The target is a bacterial type II toxin-antitoxin system RelE/ParE family toxin.

Target sequence: MKYTLTVRRVAELDITEAFNHYESVRLGLGHDFLLCLEEALSKIERTPKQYQFMHKELRRCLVHRFPYVVLYFIEDSCIIVTAVLHARKNPSSWDERT

Starting binder sequence: SEQELRRAVRALRLHLFGMAAHAKNLIKLFKKNGYGDLEKKFQRILKEVEGFLEESEAPKNKASFIKRARKVIKDAMKAFVDVHDLTQKIKAAQ

Here is the predicted structure of the unmutated complex.
């Protein structure tokens, strides 16, 4: 079974915000975050139905070493990453991400 | 394999996204503080990175894209490193 993984524009903006945050803490830390994020995306792509539902049809996957979660849903054979958010933040706009 | 190429393109796209964001922040910093030559340098880097971001959505030749994007990322990273100490001094003076 082959899934295609797409990252929505709003999730790309989330990634940019996280990257900028970590680069402001230490040069190169944002790049470490991106490596761990890519690992999470690869895990989602291999076994997308393995991860637990969080809200409605959204599933979550933790990013290793960083306090971030990837939120995504599955539509047919497409994995749609709709958010990459700090795990502690309560996203009041989850419905806007569906 | 095609799957390996697709994953490499996705990883490079994420890096390009981060680099574009970093370049935009440097452009603002250098403009505000009167470093016109550096502002122009990072404007050129940003334009090149944004071109690769656009191509990354549907590259005609993934292998060619990967090779070229890795070089752009390497060159941009060197530029970021070269100005790191200066940017810290500018921020500390504010």
């Amino acid at each position: 079974m082959k899934y295609t993984l797409t990252v929505r524009r709003v999730a790309e903006l989330d990634i940019t915000e996280a990257f900028n945050h970590y680069e402001s803490v230490r040069l190169g830390l944002g790049h470490d975050f991106l490596l761990c994020l890519e690992e999470a995306l690869s895990k989602i792509e291999r076994t997308p139905k393995q991860y637990q539902f969080m809200h409605k049809e959204l599933r979550r996957c933790l990013v290793h070493r960083f306090p971030y979660v990837v939120l995504y849903f599955i539509e047919d054979s497409c994995i749609i990453v709709t958010a990459v958010l700090h795990a502690r933040k309560n996203p009041s706009s989850w419905d806007e991400r569906t | 394999s095609e799957q390996e190429l697709r994953r490499a393109v996705r990883a490079l796209r994420l890096h390009l996204f981060g680099m574009a964001a970093h370049a935009k922040n440097l452009i603002k910093l250098f403009k505000k503080n009167g470093y016109g030559d550096l502002e122009k340098k990072f404007q050129r880097i940003l334009k090149e990175v944004e071109g690769f971001l656009e191509e990354s959505e549907a590259p005609k030749n993934k292998a060619s894209f990967i090779k070229r994007a890795r070089k752009v990322i390497k060159d941009a990273m060197k530029a970021f490193v070269d100005v790191h100490d200066l940017t810290q001094k500018i921020k500390a003076a504010q």

All structures and binding effects described here are computed rather than measured.

The first variant puts glutamine in place of Met19 on the binder's first helix, and the predicted effect on binding is neutral. Methionine only grazes target His31, and glutamine only grazes target Phe19, which suggests that neither contributes much. The starting design remains the current lead.

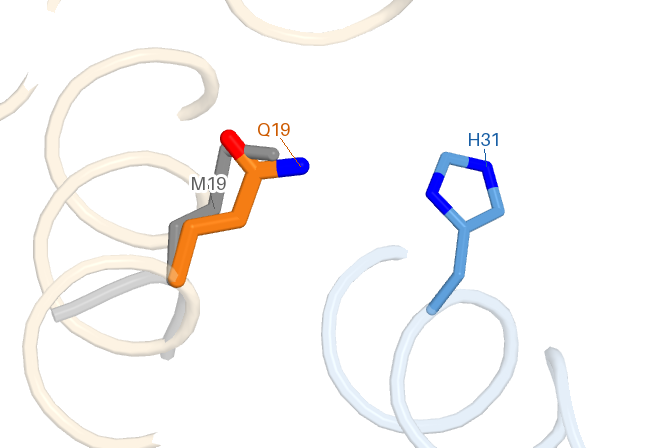
Glutamine (orange) in place of binder Met19 (gray), with target His31 (blue). Here and below, any dashes link polar atoms that lie close in one sampled model; the text follows the consensus of the predictions, so the two can differ.

With tryptophan in place of Arg10, also on the first helix, binding is expected to be poorer. Arginine forms salt bridges with target Glu38 and Glu45, lies against Leu41 and hydrogen-bonds to Ser42. The variant has no reliably modelled binding arrangement, but a neutral ring cannot replace those charge pairs. Arginine stays.

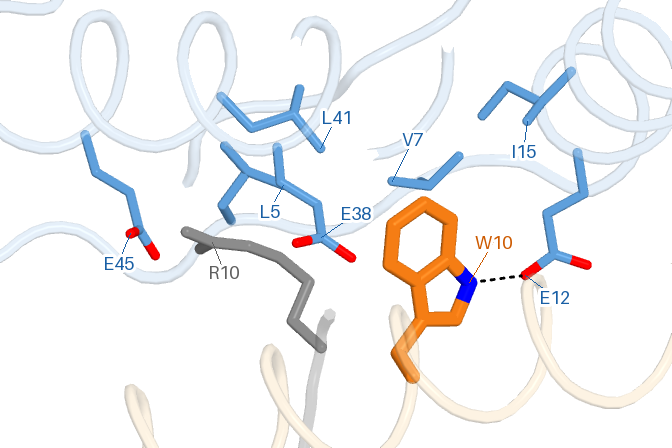
Tryptophan in place of binder Arg10, with target residues including Glu38, Leu41 and Glu45.

Methionine in place of Arg10 weakens predicted binding relative to the current lead. Again the complex cannot be placed with confidence. Since a flexible chain fails as a bulky ring does, the likely cause is the loss of arginine's charge and polar contacts. The edit is dropped.

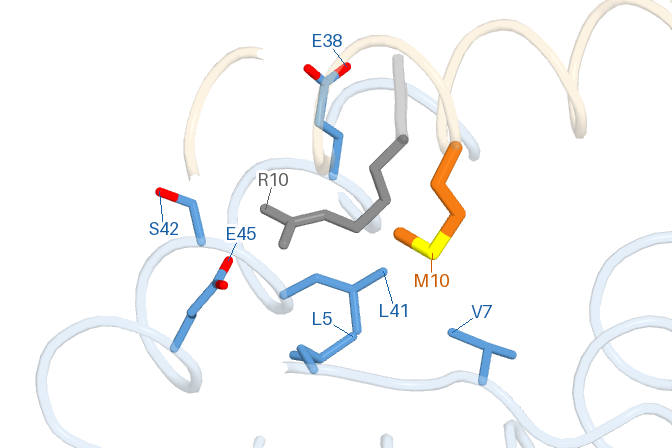
Methionine in place of binder Arg10, with target residues including Glu38, Ser42 and Glu45.

Tyrosine in place of Asn25, farther along the first helix, is evaluated next, and the prediction is neutral. Asparagine's hydrogen bond to target Asn20 disappears and tyrosine finds no lasting partner, while binder Val81 gains contact with target Leu27. The bond appears dispensable in this setting, and the current lead stands.

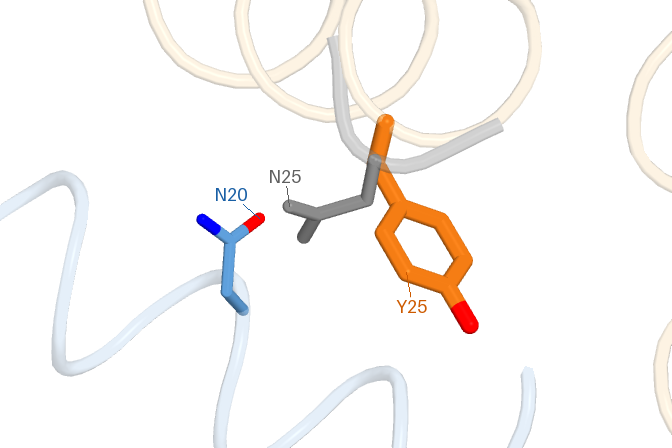
Tyrosine in place of binder Asn25, with target Asn20.

If lysine is put in place of Arg13 on the first helix, binding is expected to be comparable. Both side chains form a salt bridge with target Glu12, so either positive group seems to serve. Arginine is retained.

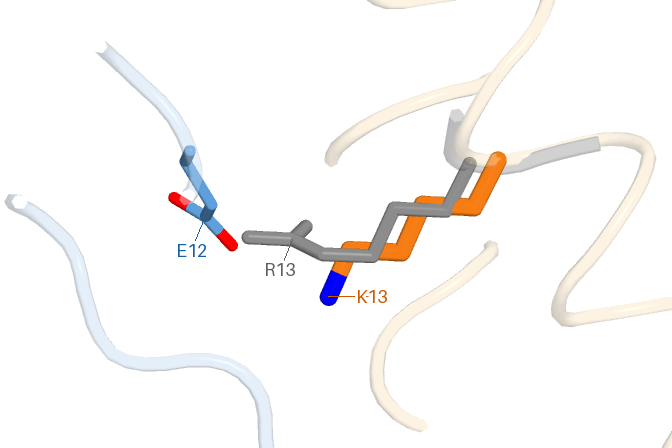
Lysine in place of binder Arg13, with target Glu12.

Valine in place of Phe80, on the binder's third helix, greatly improves predicted binding. Phenylalanine has no consistent target contact, and valine merely brushes target Leu27. The gains lie elsewhere: binder Ala21 and His22 now rest against target Phe19, and His22 hydrogen-bonds to target Glu23. Removing the large ring may let the first helix settle closer to the target. This variant becomes the current lead.

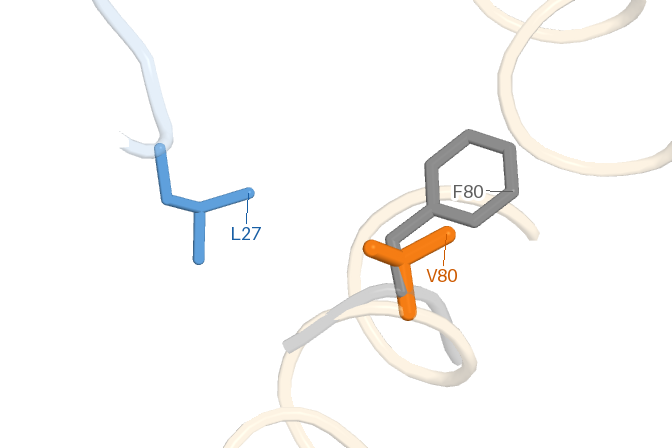
Valine in place of binder Phe80, with target Leu27.

For glutamate in place of Arg13, the computed effect on binding is unfavorable. The salt bridge with target Glu12 gives way to two neighboring negative charges, and binder His15 loses contact with target His31 and Leu34. Together with the tolerance for lysine, this points to a preference for positive charge. The edit is rejected.

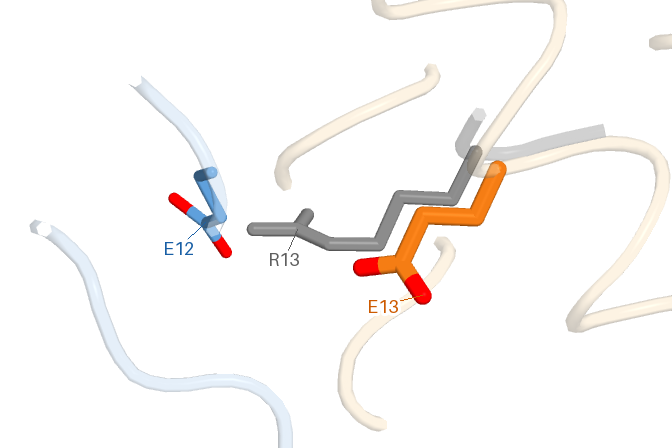
Glutamate in place of binder Arg13, with target Glu12.

With isoleucine in place of Leu14 on the first helix, binding is expected to be far poorer. Leucine nestles against target Leu37 and Glu38, whereas isoleucine meets Leu34. Binder His15 also loses target His31, and binder Met77 loses target Leu27. The two isomers are similarly hydrophobic, so branching nearer the backbone probably spoils the fit. Leucine stays.

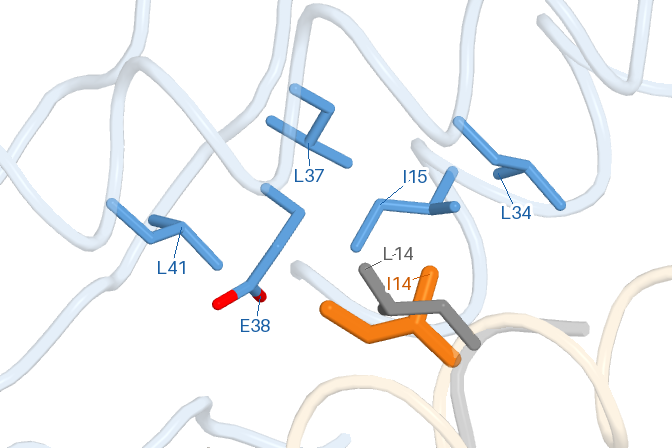
Isoleucine in place of binder Leu14, with target residues including Leu34, Leu37 and Glu38.

Lysine in place of Arg7, early in the first helix, leaves predicted binding about unchanged. In the current lead, arginine sits near the like charge of target Arg46. Lysine makes only glancing contact with target Glu38, Ser42 and Glu45, apparently too little to matter, and is not adopted.

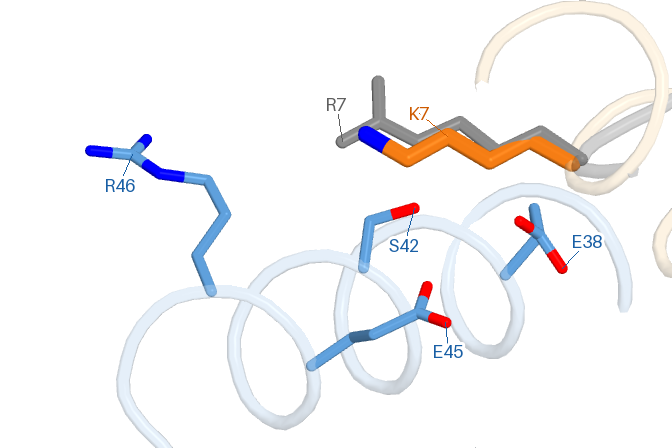
Lysine in place of binder Arg7, with target Glu38, Ser42, Glu45 and Arg46.

Valine in place of Met77, on the third helix, receives an unfavorable binding prediction. Methionine lies across target Leu27 and His31, while the shorter valine scarcely reaches His31. Binder Ala21 also parts from target Phe19, and binder His22 loses its hydrogen bond to target Glu23. The position seems to need reach, and the edit is dropped.

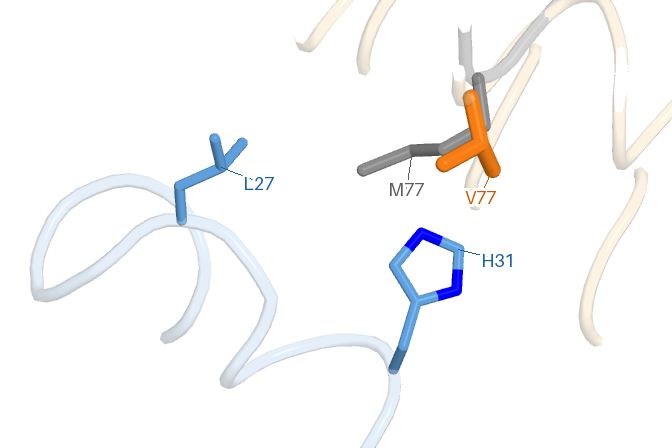
Valine in place of binder Met77, with target Leu27 and His31.

If tyrosine is put in place of Met77, binding is expected to be better. Tyrosine keeps the contact with target His31, though not with Leu27. Binder Arg7 gains a salt bridge to target Glu45, while binder Ala21 loses target Phe19. A long aromatic side chain may suit the histidine ring, but these mixed changes do not fully explain the gain. This variant becomes the current lead.

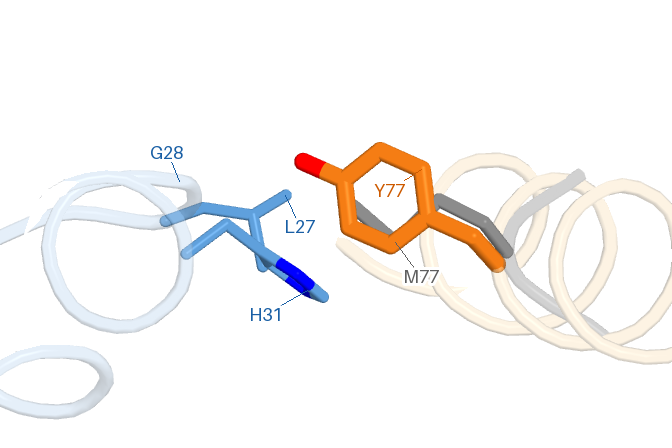
Tyrosine in place of binder Met77, with target Leu27, Gly28 and His31.

Isoleucine in place of Phe17, on the first helix, greatly improves predicted binding over the current lead. Both residues lie against target Glu12, so the direct contact explains little. Binder His15 gains target Leu35 and binder Ala21 regains target Phe19, although binder Leu14 loses target Ile15. The smaller side chain may let the helix seat better. The edit is carried forward with Val80 and Tyr77.

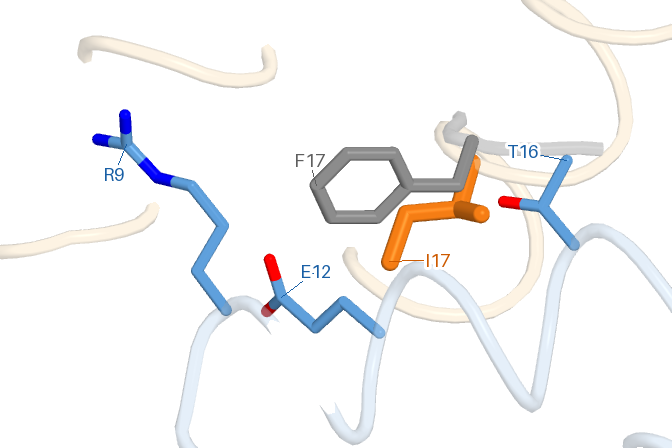
Isoleucine in place of binder Phe17, with target Arg9, Glu12 and Thr16.

For serine in place of Asn25, the computed effect on binding is unfavorable. Serine holds no stable contact, so the hydrogen bond to target Asn20 goes, as does the one from binder His22 to target Glu23. Tyrosine gave up the Asn20 bond without penalty, but in a design that lacked the His22 bond, so the second loss may be what matters. Asparagine stays.

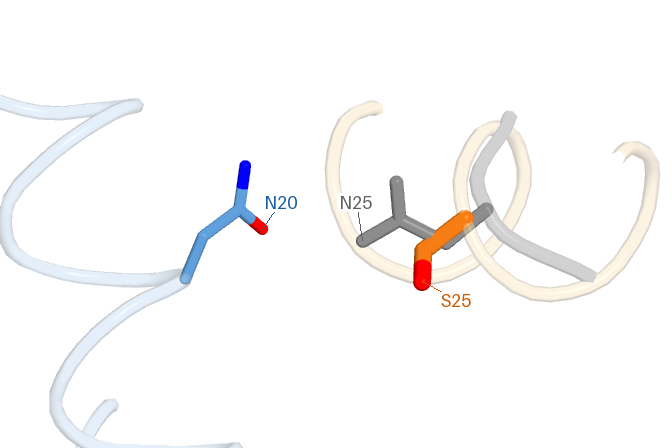
Serine in place of binder Asn25, with target Asn20.

With lysine in place of Arg6, early in the first helix, binding is expected to be comparable. Arginine pairs with target Glu45 but also lies near the positive target Lys2, and the new lysine engages neither steadily. Losing an attraction and a repulsion together may roughly cancel. The current lead stands.

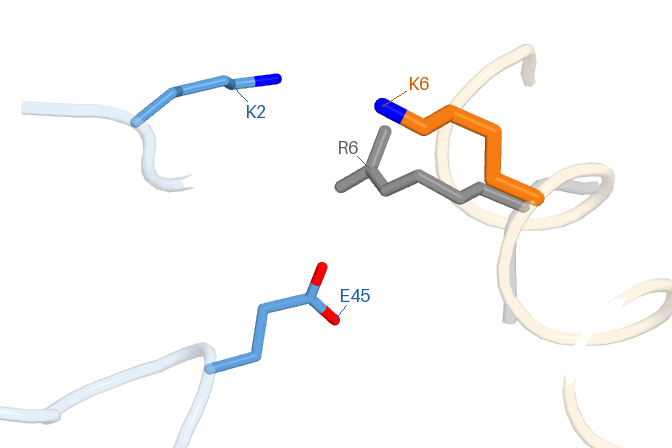
Lysine in place of binder Arg6, with target Lys2 and Glu45.

Leucine in place of His15, on the first helix, leaves predicted binding level with the current lead. Histidine touches target Leu34 and Leu35, whereas leucine keeps only Leu34. Binder Arg7 meanwhile trades its salt bridge with target Glu45 for one with Glu38 and a hydrogen bond to Ser42, perhaps compensating. Histidine is retained.

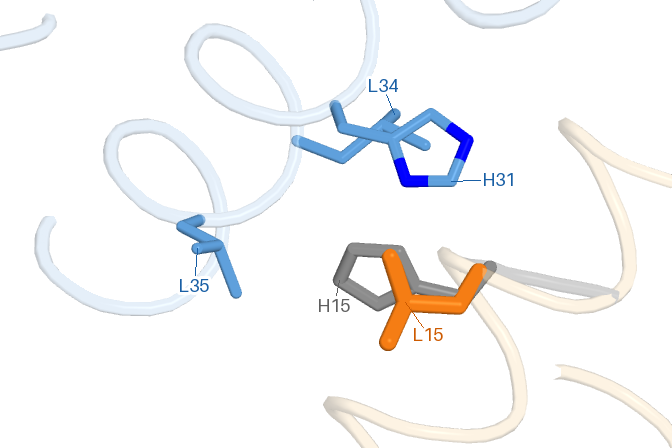
Leucine in place of binder His15, with target His31, Leu34 and Leu35.

Asparagine in place of Met19 receives a neutral binding prediction. Old and new side chains alike only skim target His31. As with glutamine, the result suggests a peripheral position, and methionine stays.

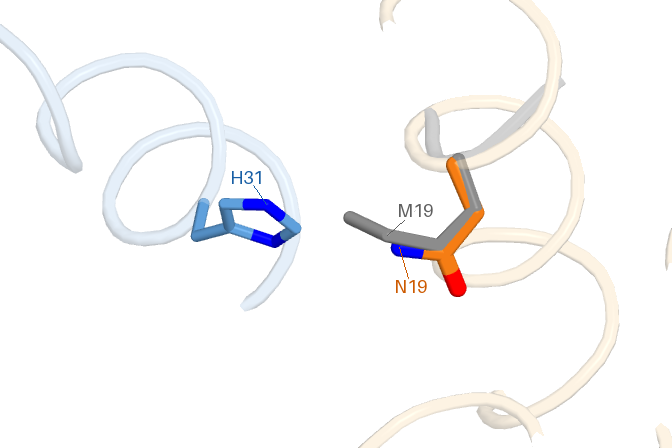
Asparagine in place of binder Met19, with target His31.

If serine is put in place of Leu14, binding is expected to be far poorer. Leucine's packing against target Leu37 and Glu38 shrinks to a faint contact with Leu34, and binder His15 and Ala21 lose target Leu35 and Phe19, respectively. Binder Tyr77 gains contact with target Leu27 and a hydrogen bond to the Gly28 backbone, evidently not enough. Read alongside isoleucine, this suggests that the site needs both nonpolar bulk and leucine's shape. The edit is rejected.

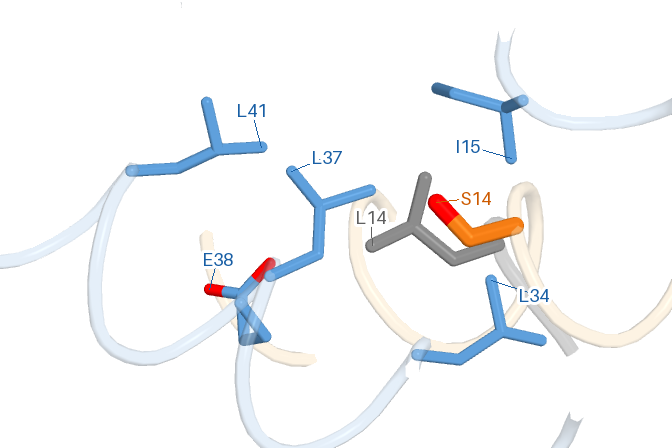
Serine in place of binder Leu14, with target residues including Leu34, Leu37 and Glu38.

The best design overall carries valine in place of Phe80, tyrosine in place of Met77 and isoleucine in place of Phe17. Its interface is modelled with confidence, and its predicted binding is far better than that of the starting design.

Final binder sequence: SEQELRRAVRALRLHLIGMAAHAKNLIKLFKKNGYGDLEKKFQRILKEVEGFLEESEAPKNKASFIKRARKVIKDAYKAVVDVHDLTQKIKAAQ

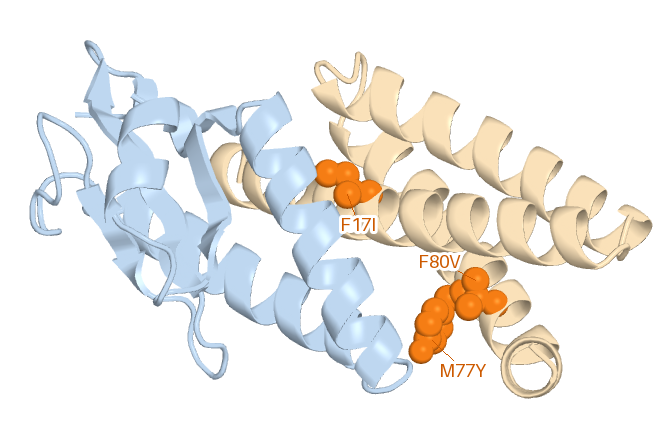
The final complex, with the target pale blue, the binder pale orange and the side chains that differ from the start as orange spheres.

Against this target, the predictions favor a first helix that combines positive charge with closely fitted nonpolar packing. Binder Arg10 pairs with target Glu38 and Glu45, arginine or lysine at binder position 13 pairs with target Glu12, and binder Leu14 fits against target Leu37 and Glu38. Farther along, binder Ala21, His22 and Asn25 engage the target patch of Phe19, Asn20 and Glu23, and both large gains coincide with added contact there. Compact aliphatic residues are favored over phenylalanine at binder positions 17 and 80, while position 77 does best with tyrosine reaching target His31. Binder positions 6, 7, 15 and 19 tolerate the edits tried, without benefit. The predictions argue against removing the charge at position 10, reversing it at 13, changing the shape or bulk of Leu14, or shortening the side chains at 25 and 77.